# Editing a minibinder against a cytoplasmic protein

The target was a cytoplasmic protein, or possibly one domain of it, and the binder was an 82-residue minibinder.

Target sequence: MDESRKQFQSWFEEWFGEPPLTPWKELWCHDGYSAEDIDHMWDAWQASRSAIKIELLDINHYLAELENKTLSLAFRRLAEGVRAGDITTIRAAGIKVKE

Starting binder: SKKIIFEFYFKSKGGLKMLRLQIEDDMTLEEAKEKSKELADAMREFIDENEDSGDVYIAKYKNIADTLDEVIEILEEEIEEQ

Here is the predicted structure of the unmutated complex.
């Protein structure tokens, strides 16, 4: 199950205080939910997520540049990897990221 | 005086855990390598404890641990060239 679906189902349970009477597995069809009210909420969820576009700050805004060039190079590689992972995670939730 | 700080937050049965890596300008390459190993080992331990959770952050932490291995290799090569 993709991340956006997981987050939607979690939101639903928090908002209504309980899961749907029909189990989530039985409700999910090919590309939506078989219960009309839930499917409409899902459509709105997806539309809301796709309307959001995030731009992360340039990595240099967060990092002090070390004078030790070896340390600076090595740990900038780590910072780049963390930033790339964050972008991937945001996109998996159905949110657009500007590069 | 200058430093780079990485902080990572993890959910566990005991609550929220935090792992921190702080790299200072006056740190030796050997010290930085050891701290990188400590973080990578800690992340892999957390991953192993939570591999069946389906948490999206498990994949992210696996990638970070693999990146730390790359960082360690960079540091090892420079240590050998000293």

The site was mostly helical. The target's Leu66, Ala74, Phe75, Leu78 and Val82 formed a nonpolar surface, accompanied by charged residues including Glu3, Lys6, Glu67, Arg77 and Asp86. The binder met it with two strands, two helices and nearby loops.

All structures and binding effects here are model predictions, so experiments might show something different. Each mutant was made by editing the running best binder, initially the starting design.

## 1. T67D

With T67D applied, predicted binding went up. The binder's Thr67, in its second helix, had rested against target Arg77 and Leu78, while aspartate kept only Leu78. Elsewhere, binder Lys2 gained a salt bridge to target Glu67. A negative charge near that arginine may have helped, and the edit was carried forward.

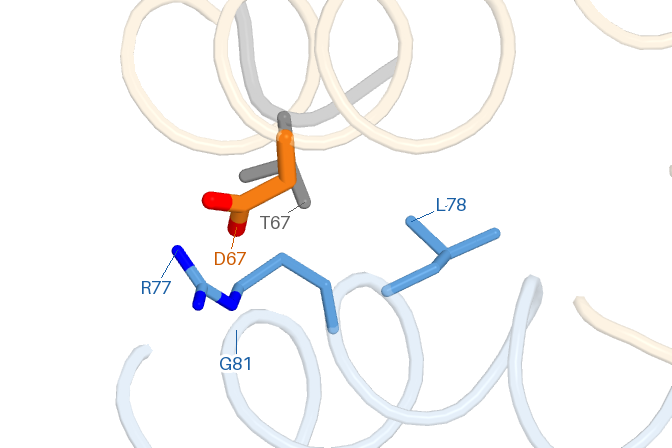
T67D beside target Arg77, Leu78 and Gly81, with the old side chain gray, the new one orange and target residues blue. These views use one predicted model apiece and draw its polar contacts as dashes; a bond that most other predictions lack is treated as absent in the text.

## 2. L21D

Modelling L21D suggested far poorer binding. Leu21, on the binder's second strand, had contacted target Phe75, and with aspartate there the binder could not be placed reliably. Burying a charge against an aromatic ring was probably too costly, and leucine stayed.

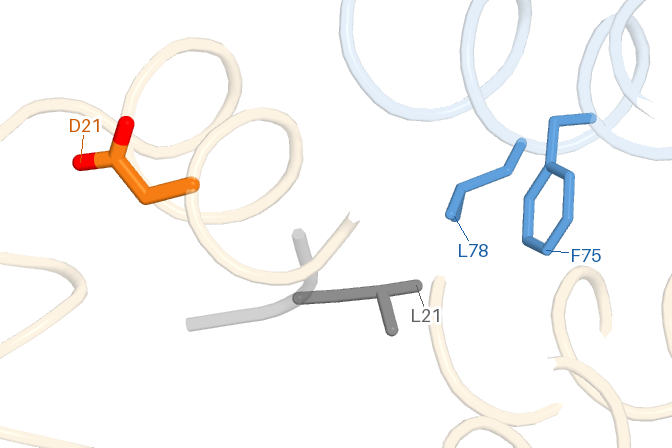
L21D laid onto the earlier design's pose, near target Phe75 and Leu78.

## 3. K60A and D67Q

For K60A with D67Q, the computed result was a loss relative to the running best. Alanine removed binder Lys60's salt bridge to target Asp86, and binder Gln67 only grazed target Leu78, where aspartate had packed. Either lost charge could have mattered, and neither edit was kept.

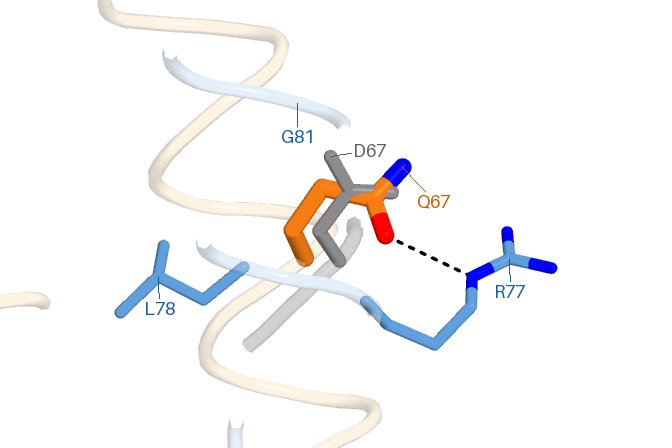
D67Q near target Arg77, Leu78 and Gly81.

## 4. K3G and G54E

Once K3G and G54E were made, binding was expected to increase. Binder position 3 only brushed target Glu65 and Leu66, before and after, while position 54 went from grazing target Lys6 to having no stable partner. These contacts did not explain the gain, but both edits joined the running best.

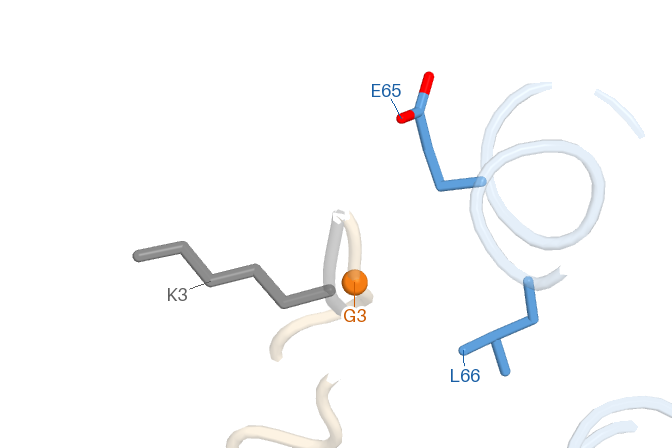
K3G beside target Glu65 and Leu66.

## 5. V71E

What V71E did to predicted binding was reduce it. The binder's Val71 had sat against target Ala74 and Phe75. Glutamate reached target Phe75 and Leu78 instead, and binder Ile74 also lost hold of target Ala74. This nonpolar patch seemed a poor home for a carboxylate, and valine remained.

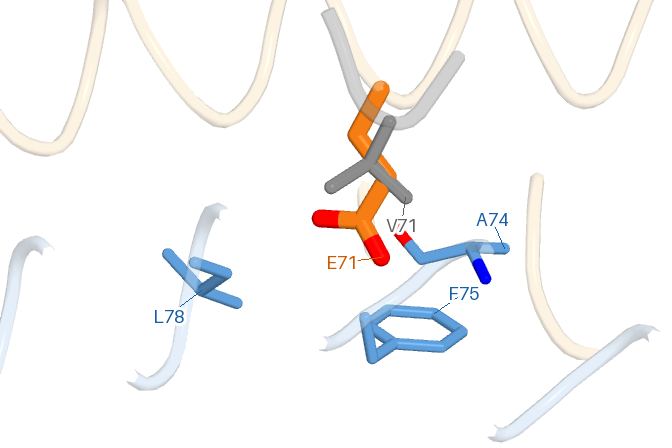
V71E among target Ala74, Phe75 and Leu78.

## 6. D25Y and K60R

With D25Y and K60R applied, modelled binding went down. The binder's loop residue Asp25 had hydrogen-bonded to the backbone of target Glu67 and Asn68, whereas tyrosine bonded only to the former, backbone to backbone. Binder Arg60 kept the salt bridge to target Asp86 but lost target Thr89. Either change may have hurt, and both were dropped.

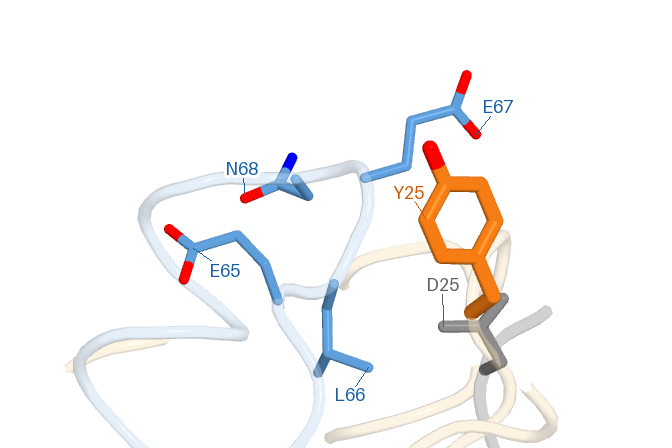
D25Y alongside target Leu66, Glu67 and Asn68.

## 7. I4F and L75Q

Modelling I4F with L75Q pointed to much poorer binding. Ile4, on the binder's first strand, had touched target Tyr62, Leu63 and Leu66, but phenylalanine kept only Leu66. In the second helix, glutamine gave up most of binder Leu75's contact with target Ala74 and Phe75. Lost nonpolar packing was the likely cause, and the pair was discarded.

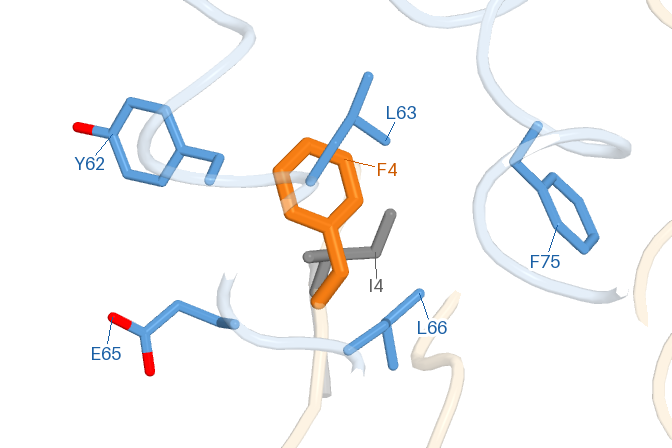
I4F near target Tyr62, Leu63 and Leu66.

## 8. L29V

For L29V, the predicted result was about level with the running best. Leu29, in the binder's first helix, had leaned on target Thr70 and Leu71, while the shorter valine scarcely reached Thr70. Those contacts apparently contributed little, though leucine stayed.

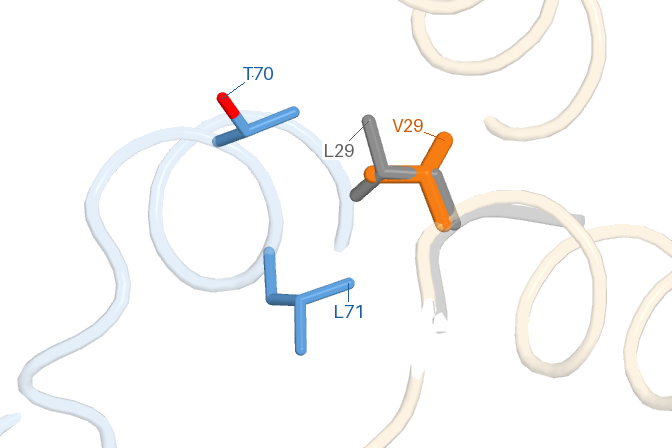
L29V beside target Thr70 and Leu71.

## 9. V56E and V71F

Once V56E and V71F were made, binding was expected to fall sharply. Binder Val56 had contacted target Thr89, and binder Val71 target Ala74 and Phe75, but the mutant had no dependable bound arrangement. The new charge or crowding by the ring could have been responsible. Both valines remained.

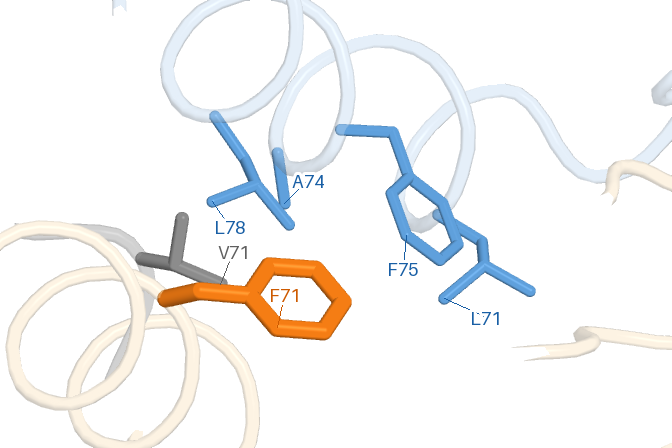
V71F with target Leu71, Ala74, Phe75 and Leu78.

## 10. F6W and N50S

What F6W and N50S did to predicted binding was improve it. On the binder's first strand, tryptophan retained phenylalanine's contacts with target Phe75, Leu78, Ala79 and Val82 and added Tyr62. Binder position 50 had no lasting contact either way, but nearby loop residues Asp52 and Asp55 gained salt bridges to target Lys6. Either region could have supplied the gain, and both edits were carried forward.

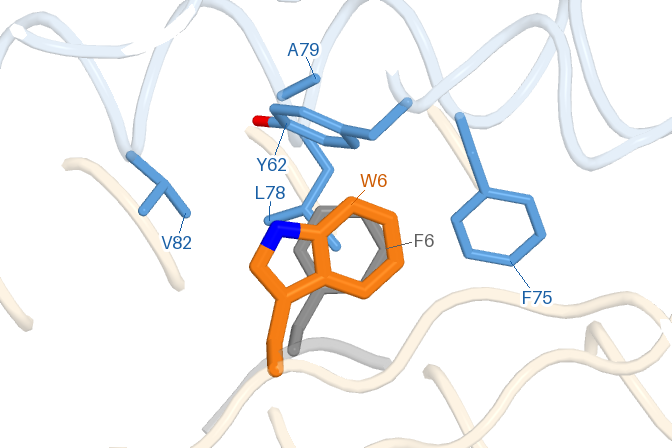
F6W among target Tyr62, Phe75, Leu78, Ala79 and Val82.

## 11. D67R and V71L

With D67R and V71L applied, computed binding dropped. Binder Asp67 by now formed a salt bridge with target Arg77, and arginine replaced it with a like-charge pairing. Binder Leu71 kept valine's contacts, but binder Leu75 came away from target Ala74 and Phe75. Repulsion and crowding were both plausible, and neither edit survived.

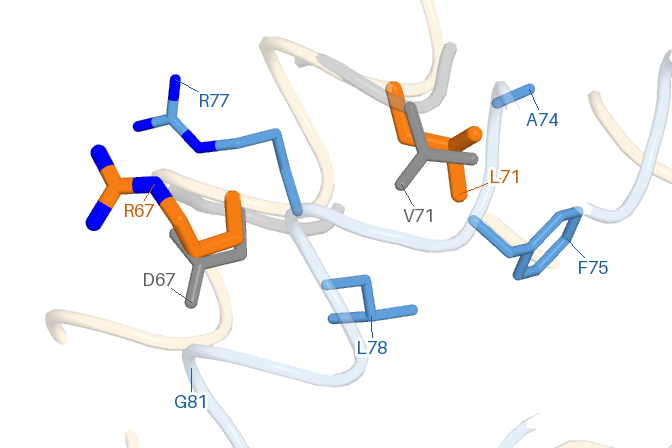
V71L and D67R facing target Ala74, Phe75, Arg77 and Leu78.

## 12. K60L

Modelling K60L suggested poorer binding. Leucine still touched target Gly85, but lost lysine's salt bridge to target Asp86 and its contact with Thr89. This single edit suggested that a greasy side chain could not replace the charge and reach of binder Lys60, which stayed.

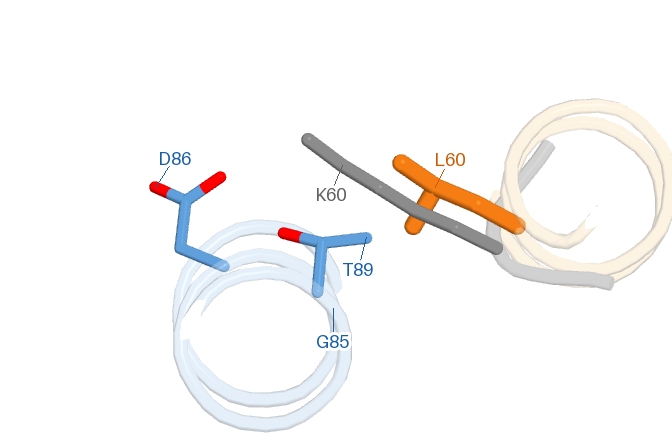
K60L near target Gly85, Asp86 and Thr89.

## 13. F8Y and Y57S

For F8Y with Y57S, the predicted result was a large loss. Binder Phe8 had rested on target Val82, which tyrosine only skimmed, and serine abandoned binder Tyr57's contacts with target Glu3 and Thr89. The bridge from binder Asp52 to target Lys6 also disappeared. Poorer packing at either position may have contributed, and both edits were dropped.

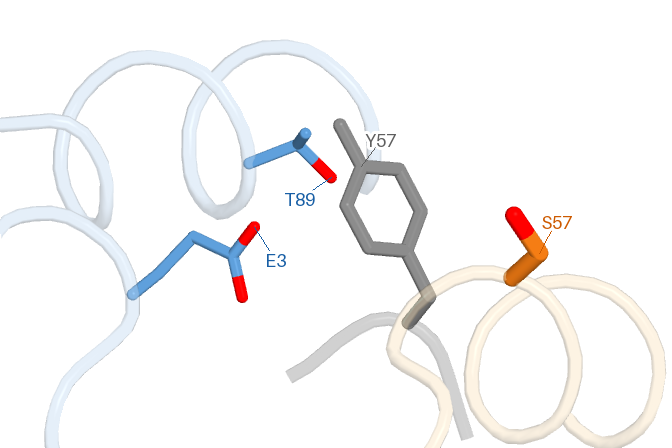
Y57S beside target Glu3 and Thr89.

## 14. W6F

Once W6F was made, binding was expected to stay roughly level. The restored phenylalanine held target Leu78, Ala79 and Val82 but lacked tryptophan's contacts with Tyr62 and Phay75's ring. The larger side chain thus seemed dispensable, hinting that N50S had contributed to the earlier gain. The running best kept tryptophan.

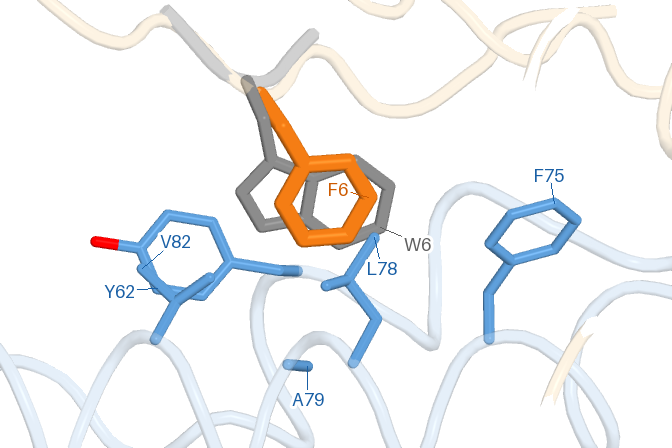
W6F with target Tyr62, Phe75, Leu78, Ala79 and Val82.

## 15. K2G

What K2G did to predicted binding was essentially nothing. Binder Lys2 by now only brushed target Glu65 and Glu67, and glycine was similarly loose beside target Glu65 and Leu66. There was apparently little to lose, and the edit was not adopted.

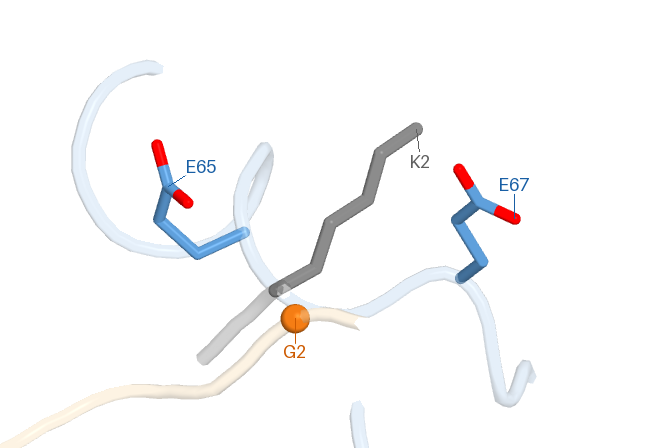
K2G near target Glu65 and Glu67.

## 16. F8M and E78H

With F8M and E78H applied, modelled binding went down. Methionine lost binder Phe8's contact with target Val82, while binder His78 touched target Thr70 as glutamate had. Binder Ile4 and Ile23 also shed contacts, so looser strand packing may have been the cause, though neither edit was isolated. Neither was kept.

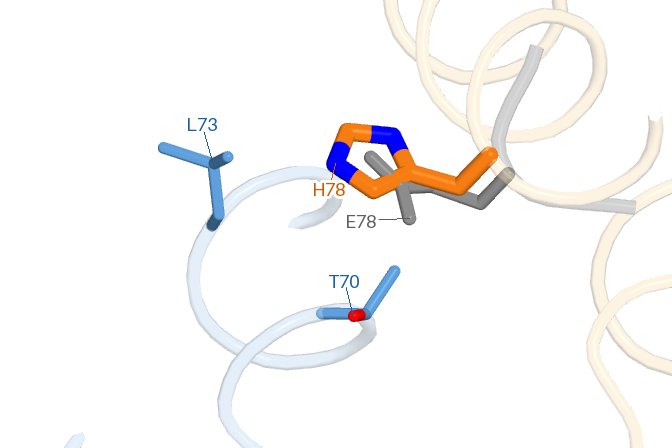
E78H beside target Thr70 and Leu73.

## 17. I23E

Modelling I23E suggested far weaker binding. Ile23, on the binder's second strand, had nestled against target Leu66 and Phe75, and the mutant gave no trustworthy complex. As with L21D, a charge facing this nonpolar surface was the probable problem, and isoleucine stayed.

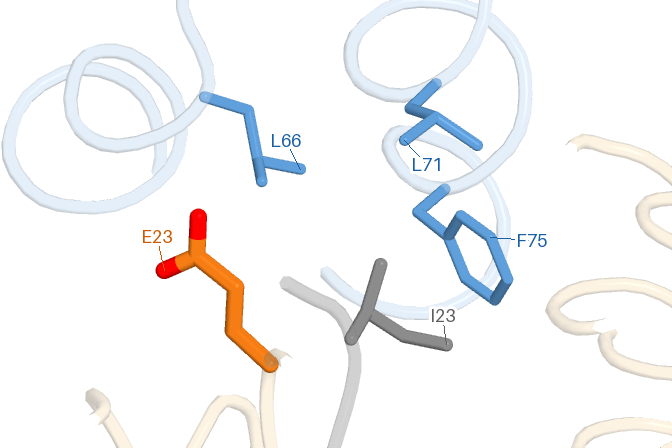
I23E laid onto the earlier design's pose, near target Leu66, Leu71 and Phe75.

## 18. L21Y

For L21Y, the computed result was a loss. Tyrosine pressed against target Phe75 and Leu78, which binder Leu21 now touched only lightly, but binder Leu75 lost its own contact with target Phe75. The bulky ring may have displaced a useful neighbour, and it was not kept.

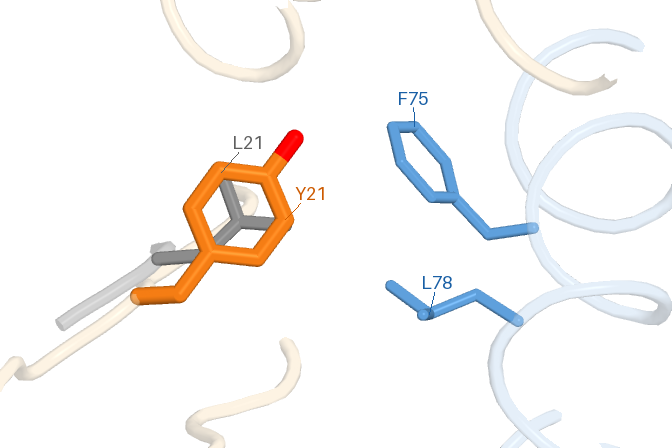
L21Y beside target Phe75 and Leu78.

## What this target wants from a binder

The overall best was mutant 10, carrying K3G, F6W, N50S, G54E and T67D. It was predicted to bind far better than the start, with a confidently modelled interface.

Final binder: SKGIIWEFYFKSKGGLKMLRLQIEDDMTLEEAKEKSKELADAMREFIDESEDSEDVYIAKYKNIADDLDEVIEILEEEIEEQ

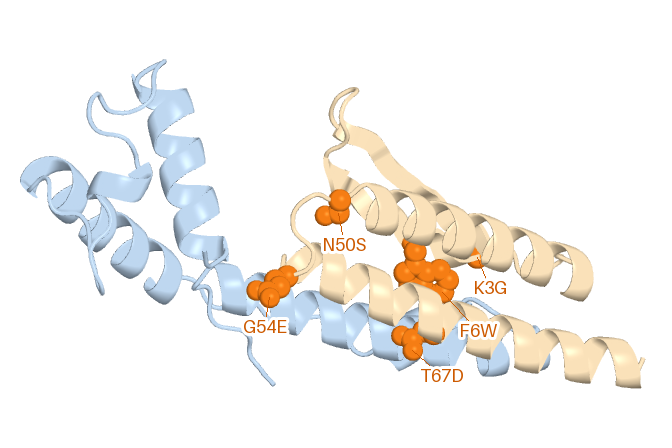
The final complex, with the target pale blue, the binder pale orange and side chains that differ from the start as orange spheres.

The predictions favored a closely fitted nonpolar face over the target's Leu66, Ala74, Phe75, Leu78 and Val82. On the binder, that meant aliphatic Ile4, Leu21, Ile23, Val71 and Leu75, with Phe8 and either phenylalanine or tryptophan at position 6. The evidence for positions 4, 8 and 75 came only from paired edits.

Around that face, they favored complementary charges: binder Lys60 opposite target Asp86, binder Asp67 near target Arg77, and possibly an acidic binder loop near target Lys6. Paired edits also tentatively supported keeping binder Asp25 for hydrogen bonding, and Val56 and Tyr57 for packing. Binder positions 2 and 29 tolerated smaller residues.

The changes to avoid, by these predictions, were negative charge at binder positions 21, 23 and 71, extra bulk at 21 and perhaps 71, and loss of the positive charge at 60.